The starting design is a helical minibinder of 79 residues that lays its first helix across a loop-rich surface of its target, an FCP1 homology domain-containing protein from Candidatus Curtissbacteria. All structures and binding effects described here are predicted, not measured.

Target sequence: MKALPKNIYIDIDGVILTKGGVPAQHLDKFLTYILSKYSVFWLTSRCHGDSKYTIKYLSQFLLPDSLSLAGKIKPTDFRLDKTEAIDFGKKFFWLDDELFASEVNTLREHDKYDSWIEVNLIKNPHQLIHLINNKLCL

Starting design: SRARREELLRKLRKLAGRERSRLEFEGVPDDIRESDLEAVAEAYNRAVDAGQPVDPAVLARVLQNPNMAPILRALGLIP

The two are predicted to dock like this:
């Protein structure tokens, strides 16, 4: 058995919000679970190191209970490549719908490509609950 | 092909959006031009269709903007 990763990095677009700003299905259960088990960090161009900025953006789309949970997620900052903000010295999962070639290359250089969990809520609207049951609880 | 051009342009726009978001957050004027994103997508698509290198004149012009190099590099279009 492997130790569970310590950190989760999570994008907003395509992961907790779908197209048109609709919250992902199972969002509250998902956030409740990962916040109880992991150190959870934003990894999104909607943060810029300031979680107040992120929460202001999310307030347009999330109900108060969901927004309260999101408020517990820690900020990060990166210029262009999200890998700039990842602590590669710790085991982690990275939830994102798409990585660019430079980000993939950086993950592979650190032998961490398997830390990326591709999220596709268009094809799998229930993916967040499936992730709890099949990946994140192990 | 038209599908390849549109997919590359989508990726360019997504990365440009990250850079624009940073510039906006910092209060700096946005210098990423849509016409440069379109020119890159077209030049790369033509190069693939023709089995030829990307037109170096297009790359040279686009890369006069230093904010374009990280975008092209992130997509693997330049080293």
């Amino acid at each position: 058995m492997k130790a569970l990763p310590k950190n989760i990095y999570i994008d907003i677009d395509g992961v907790i919000l779908t197209k048109g700003g609709v919250p992902a299905q199972h969002l509250d259960k998902f956030l409740t679970y990962i916040l109880s088990k992991y150190s959870v960090f934003w990894l999104t161009s909607r943060c810029h190191g300031d979680s107040k900025y992120t929460i202001k953006y999310l307030s347009q789309f999330l109900l108060p209970d969901s927004l309260s949970l999101a408020g517990k997620i820690k900020p990060t900052d990166f210029r262009l490549d999200k890998t700039e903000a990842i602590d590669f010295g710790k085991k982690f999962f990275w939830l994102d719908d798409e990585l660019f070639a430079s980000e993939v290359n950086t993950l592979r250089e650190h032998d961490k490509y398997d830390s990326w969990i591709e999220v596709n809520l268009i094809k799998n609207p229930h993916q967040l609950i499936h992730l709890i049951n099949n990946k994140l609880c192990l | 092909s038209r599908a390849r051009r549109e997919e590359l342009l989508r990726k360019l726009r997504k990365l440009a959006g990250r850079e624009r978001s940073r510039l906006e957050f910092e209060g700096v004027p946005d210098d990423i031009r849509e016409s440069d994103l379109e020119a890159v997508a077209e030049a790369y698509n033509r190069a693939v269709d023709a089995g030829q290198p990307v037109d170096p004149a297009v790359l040279a012009r686009v890369l006069q903007n230093p904010n374009m190099a990280p975008i092209l590099r992130a997509l693997g279009l330049i080293p």

Along binder helix 1, R10 forms a salt bridge with target E98, and K14 with target D97 and E98. Binder K11, K14, L15 and R18 surround target F100. R18 also touches target S45, L80 and K82, hydrogen-bonds to the L80 backbone and pairs with target E103. Farther along, binder E19 and R22 pair with target R79 and D77 respectively, S21 hydrogen-bonds to target S45 and H48, and F25 rests against target H48, D50 and Y53. From helix 4, binder A74 makes main-chain hydrogen bonds with target A101 and S102.

## Round 1: K14W

K14W is predicted to render the binder far less potent at binding the target. The lysine bridges target D97 and E98 while leaning on F100. Tryptophan is bulky and uncharged, so it cannot supply those bridges, but the variant has no reliable pose from which to read new contacts. The starting design remains the parent, the best design so far.

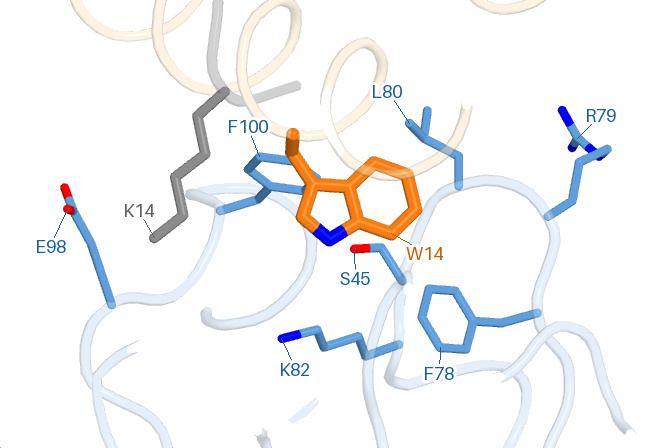
K14W near target K82, E98 and F100, with the old side chain in gray, the new one in orange and target residues in blue. Only one of the repeated predictions is pictured each time, with dashes for its possible hydrogen bonds; only those that persist from model to model count as bonds in the text.

## Round 2: L15A

Owing to L15A, the modelled complex strengthens. Leucine touches target L80 and F100, whereas alanine reaches only F100. That ring also loses contact with binder K11 and L75 and gains it with binder A74. A smaller side chain may let the helices settle more comfortably around it. L15A is carried forward.

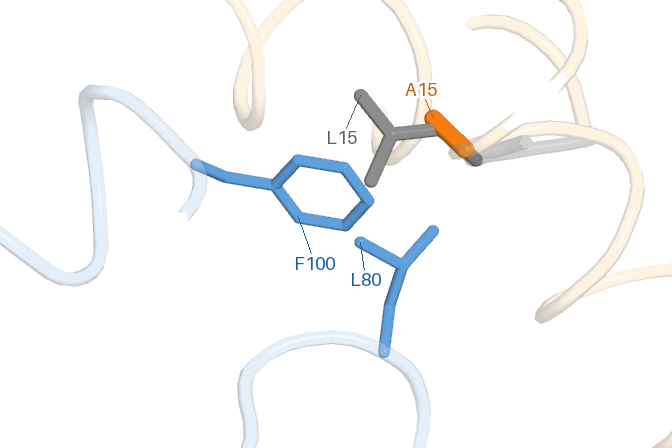
L15A beside target L80 and F100.

## Round 3: R22Q, A74Y, G76I

Following R22Q, A74Y and G76I, the complex shows impaired binding in the prediction. In the parent, R22 lies against target H48 and R79, A74 meets target F100, A101 and S102, and the loop residue G76 grazes target A101. The variant sits differently, and none of its new residues holds a lasting contact. Added bulk around helix 4 may displace the binder, though the three effects cannot be separated. The parent stays.

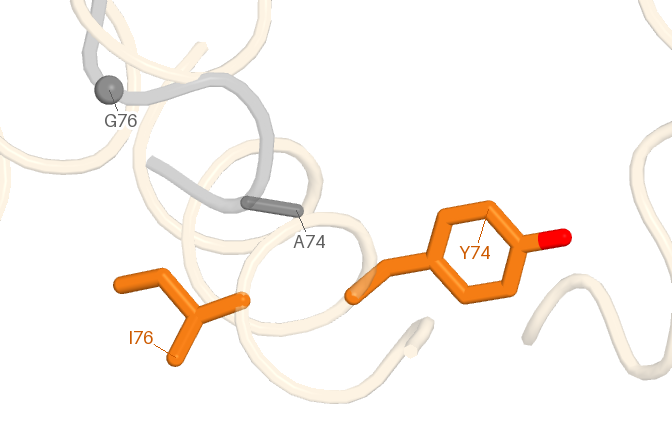
A74Y and G76I, with the old binder laid onto the new pose.

## Round 4: E19M, N45D

The outcome of E19M with N45D is a predicted gain in binding. Binder position 19 trades a salt bridge with target R79 for nonpolar contact with target L80, while position 45, on helix 2, has no lasting contact before or after. Covering the leucine with a flexible methionine is a plausible benefit, but neither replacement is tested alone. Both enter the parent.

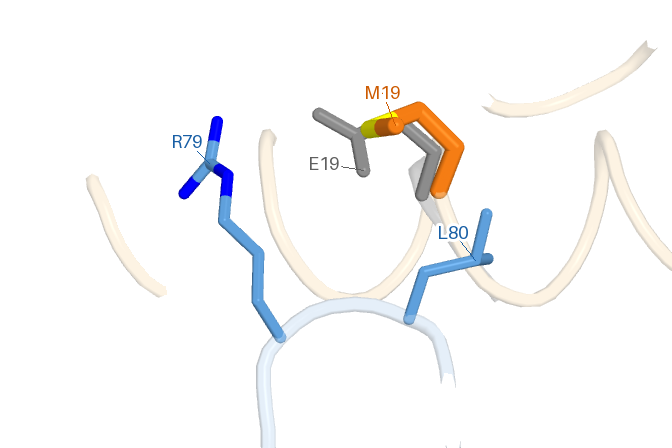
E19M beside target R79 and L80.

## Round 5: K14M, M19Y, R22H

The model says that K14M, M19Y and R22H greatly weaken the interface. M14 touches target E98 and F100 but forms neither of the lysine's salt bridges. Y19 still meets target L80. H22 stays against target R79 but gives up the bridge to D77 and the hydrogen bond to the F78 backbone, and the parent's bridge from binder E26 to target R79 also disappears. The lost charge pairs probably account for much of the decline, and the set is dropped.

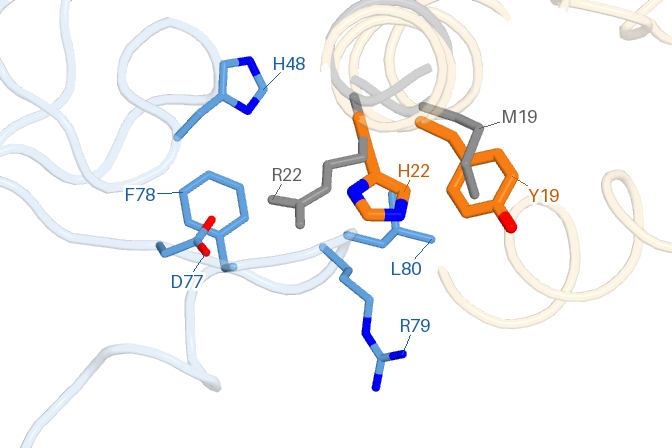
R22H and M19Y near target H48, D77, F78, R79 and L80.

## Round 6: R46A

With R46A, the binder is expected to be on par with the parent. Neither arginine nor alanine at this helix 2 position holds on to the target, which fits the neutral result. The replacement is not adopted in this round.

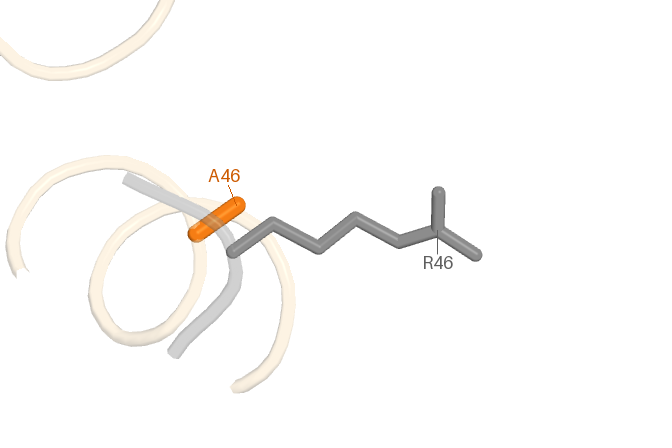
R46A in the binder, with no target residue near enough to draw.

## Round 7: K14R, F25R

K14R and F25R together render the binder less potent in the prediction. R14 keeps target E98 and F100 but misses D97, so a conserved charge does not reproduce the lysine's contacts. R25 stays beside target H48 and gains a bridge to D77 while leaving Y53, and binder R22 loses its bond to the target F78 backbone. Either replacement could be responsible, and neither is kept.

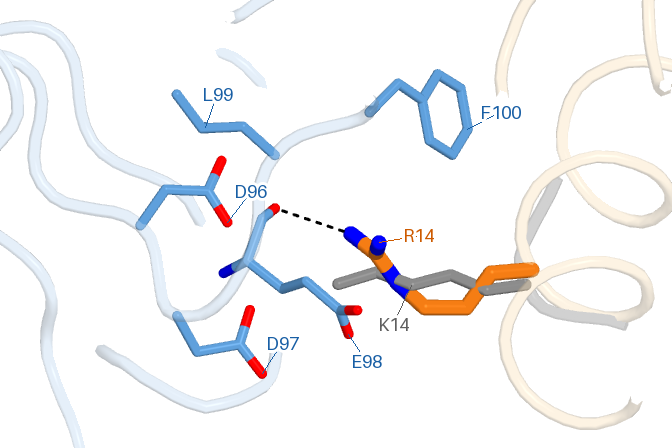
K14R beside target D97, E98 and F100.

## Round 8: R10K, S21Q, E26R

Owing to R10K, S21Q and E26R, the computed complex weakens sharply. The shorter K10 no longer pairs with target E98. Q21 bonds to target S45 but loses the serine's hydrogen bonds to H48. R26 places a positive charge beside target R79, where glutamate offered a negative one. Each change plausibly costs something, and the parent stands.

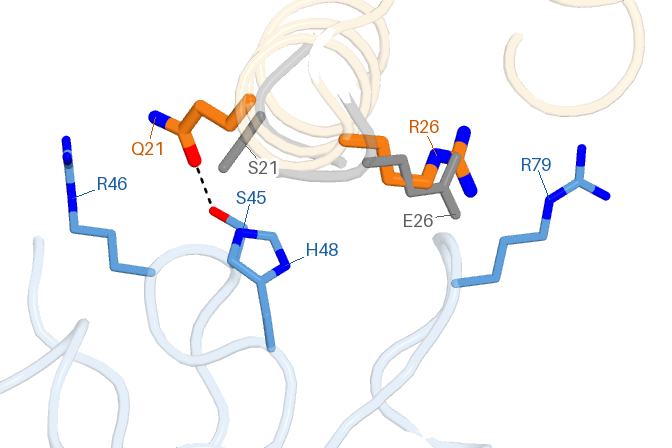
S21Q and E26R near target S45, R46, H48 and R79.

## Round 9: R18E, E26W, P70I

Following R18E, E26W and P70I, predicted binding is severely impaired. E18 hydrogen-bonds to target S45 and touches F100, but lacks the arginine's bridge to E103 and its hold on L80. W26 abandons target R79, and binder K14 slips off target F100. On helix 4, I70 meets target L80 more fully than proline does, apparently too little to offset these losses. All three are discarded.

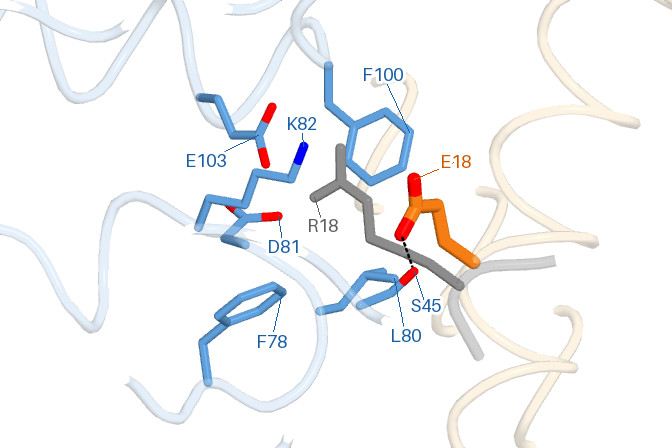
R18E among target S45, L80, K82, F100 and E103.

## Round 10: L8M

The computed outcome of L8M is no real change in binding. Although it lies on helix 1, position 8 makes no lasting target contact with either nonpolar side chain. Binder R18 ceases to lean on target L80, at no evident cost. The parent keeps its leucine.

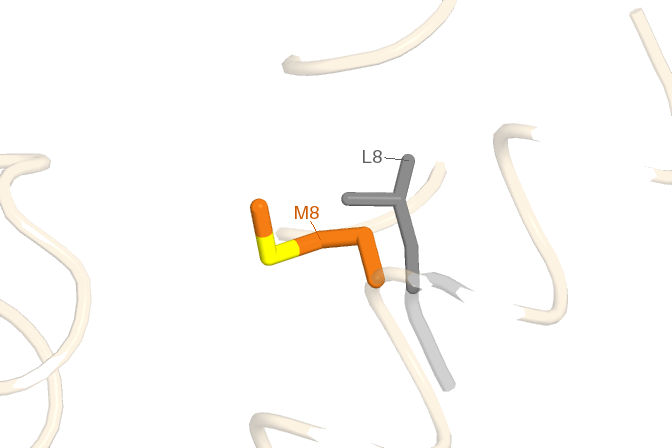
L8M in the binder, with no target residue close enough to show.

## Round 11: R22K, R46A, L63A

According to the model, R22K, R46A and L63A strengthen the interface. K22 retains the bridge to target D77 and the contact with R79, and exchanges the bond to the F78 backbone for a hydrogen bond and close contact with H48. Its charge also no longer crowds that of target R79, which may relieve repulsion. Binder positions 46 and 63, on helices 2 and 3, do not engage the target. R46A was neutral alone, so R22K is the likeliest contributor, though an indirect effect of L63A remains possible. All three are carried forward.

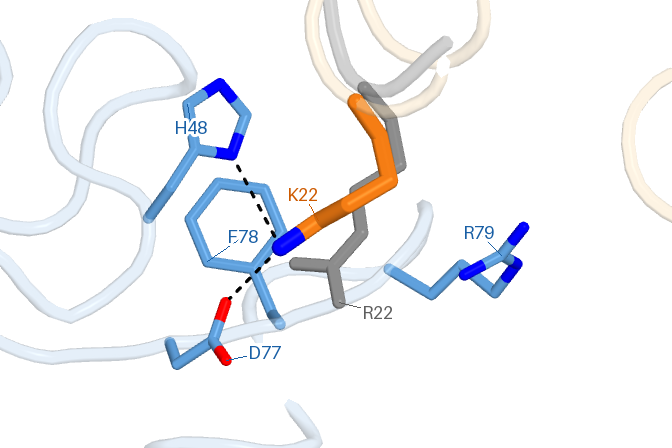
R22K among target H48, D77, F78 and R79.

## Round 12: K14V, A74M

With K14V and A74M, the design is expected to be a far poorer binder than the parent. V14 touches target F100 but leaves D97 and E98 without their lysine partner, while M74 preserves most of the alanine's contacts. Binder S21 and K22 also lose hydrogen bonding to target H48, and binder R18 leaves target S45. The missing charge at position 14 is the leading suspect, and the parent is retained.

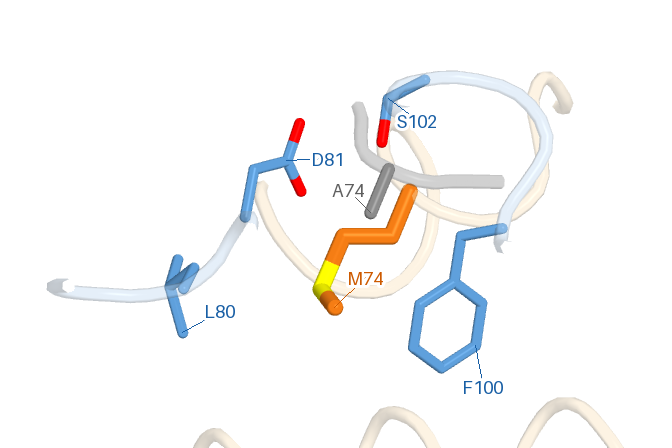
A74M beside target L80, D81, F100 and S102.

## Round 13: R73K

R73K renders the binder neither more nor less potent in the prediction. Both side chains are positive and merely brush target S102 from helix 4, so little changes at the interface. The parent keeps R73.

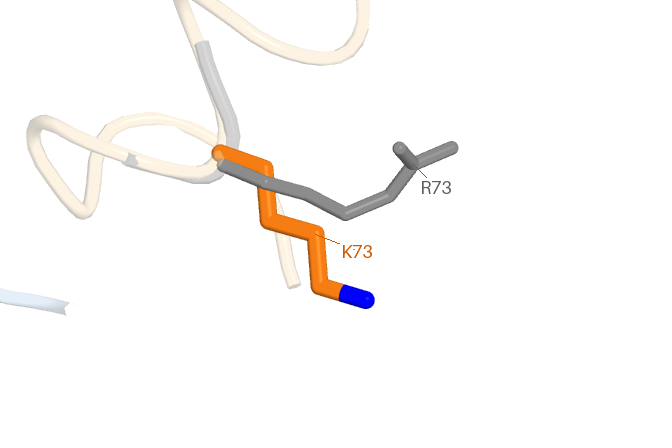
R73K in the binder, with no target residue within drawing range.

## Round 14: R18Q, F25L

Owing to R18Q and F25L, the modelled complex weakens. Q18 keeps much of the arginine's footprint, including the bond to the target L80 backbone, but cannot form the salt bridge with E103. The smaller L25 touches target H48 and Y53 but not D50. Binder K14 leaves target F100, and hydrogen bonding to target H48 thins. Lost charge and a looser fit may both contribute, and the pair is dropped.

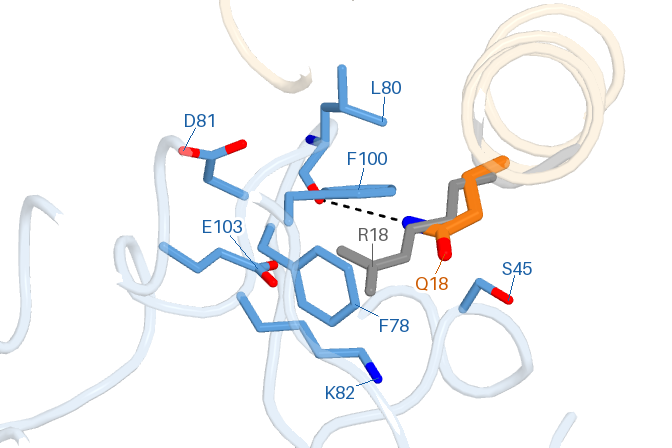
R18Q among target S45, L80, K82, F100 and E103.

## Round 15: A74I

Following A74I, the complex shows essentially unchanged predicted binding. Isoleucine keeps target L80 and F100 and spreads onto D81, S102 and E103, but the main-chain bond to target A101 is lost. Wider contact and reduced hydrogen bonding may cancel. Alanine stays in the parent.

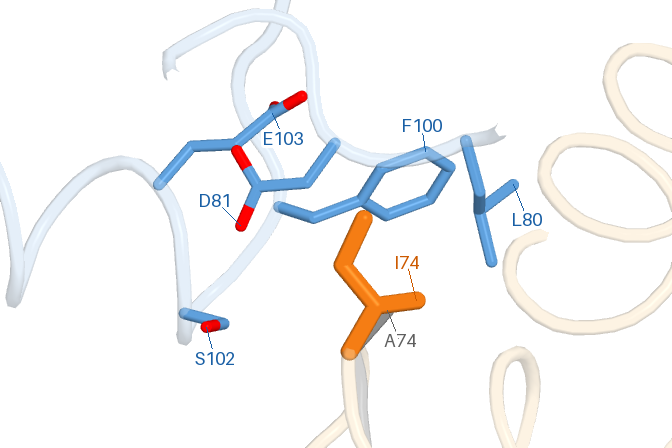
A74I against target L80, D81, F100, S102 and E103.

## Round 16: R18M, E26D, A74T

The outcome of R18M, E26D and A74T is a large predicted loss of binding, with the binder in a different pose. M18 lies against target S45, H48 and F78, having left F100 and E103. The shorter D26 does not pair with target R79, and the backbone of T74 bonds to that arginine instead of target A101 and S102. The shift prevents blaming any one replacement, and none is kept.

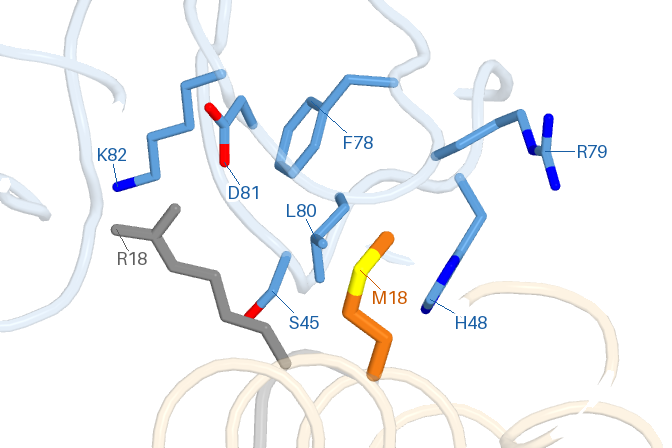
R18M near target S45, H48, F78 and L80.

## Round 17: R10L, F25R

The model says that R10L and F25R greatly weaken the interface. L10 loses the bridge to target E98, and binder K14 loses its bridges to target D97 and E98, although binder K11 picks up the latter. R25 gains a hydrogen bond to target H48 and a bridge to D77, but leaves D50 and Y53 and approaches the positive target R79. The new polar contacts seem unable to repay the disruption at both ends of the site. The parent stands.

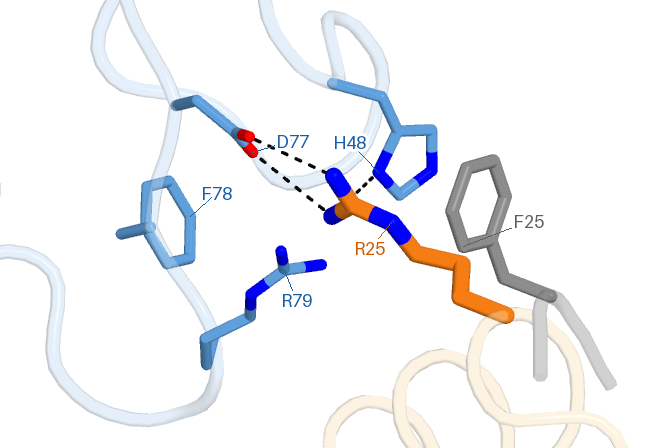
F25R near target H48, D77, F78 and R79, with the old binder laid onto the new pose.

## The final design and what the target favors

The best design is the parent from round 11, carrying L15A, E19M, R22K, N45D, R46A and L63A. It is predicted to bind far better than the starting design, and its interface is modelled with confidence.

Final design: SRARREELLRKLRKAAGRMRSKLEFEGVPDDIRESDLEAVAEAYDAAVDAGQPVDPAVLARVAQNPNMAPILRALGLIP

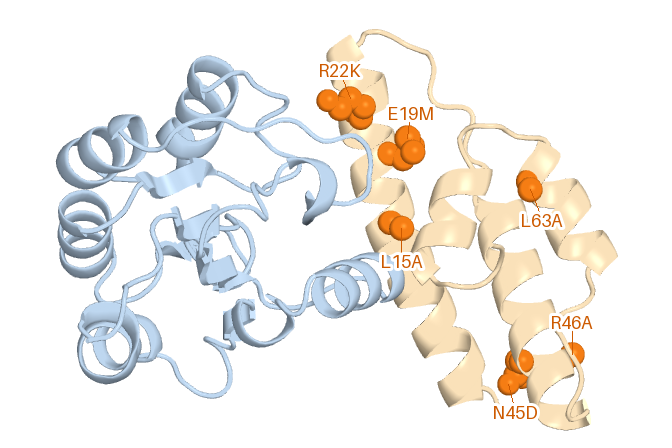
The final complex, with the target in pale blue, the binder in pale orange and the side chains that differ from the start as orange spheres.

The predictions favor a helix that presents positive side chains to the target's acids: R10 to target E98, K14 to target D97 and E98, R18 to target E103, and K22 to target D77. Binder E26 supplies the opposite charge for target R79. Every variant that replaces binder R10, K14, R18 or E26 fares worse, even with the charge conserved, although only K14W is tested alone.

Around target L80 and F100, the favored design has a small residue at binder position 15, a flexible nonpolar one at 19, and alanine at 74, where isoleucine does about as well and also keeps a main-chain bond to target S102. Near target H48 and Y53, it has a small hydrogen-bonding serine at binder position 21 and an aromatic ring at 25.

The predictions argue against uncharged residues at binder positions 14 and 18, charge reversal at 18 or 26, and arginine at 25, with the caution that most of this evidence comes from combined replacements. Single changes outside the contact surface or at its edge, at binder positions 8, 46 and 73, make little predicted difference.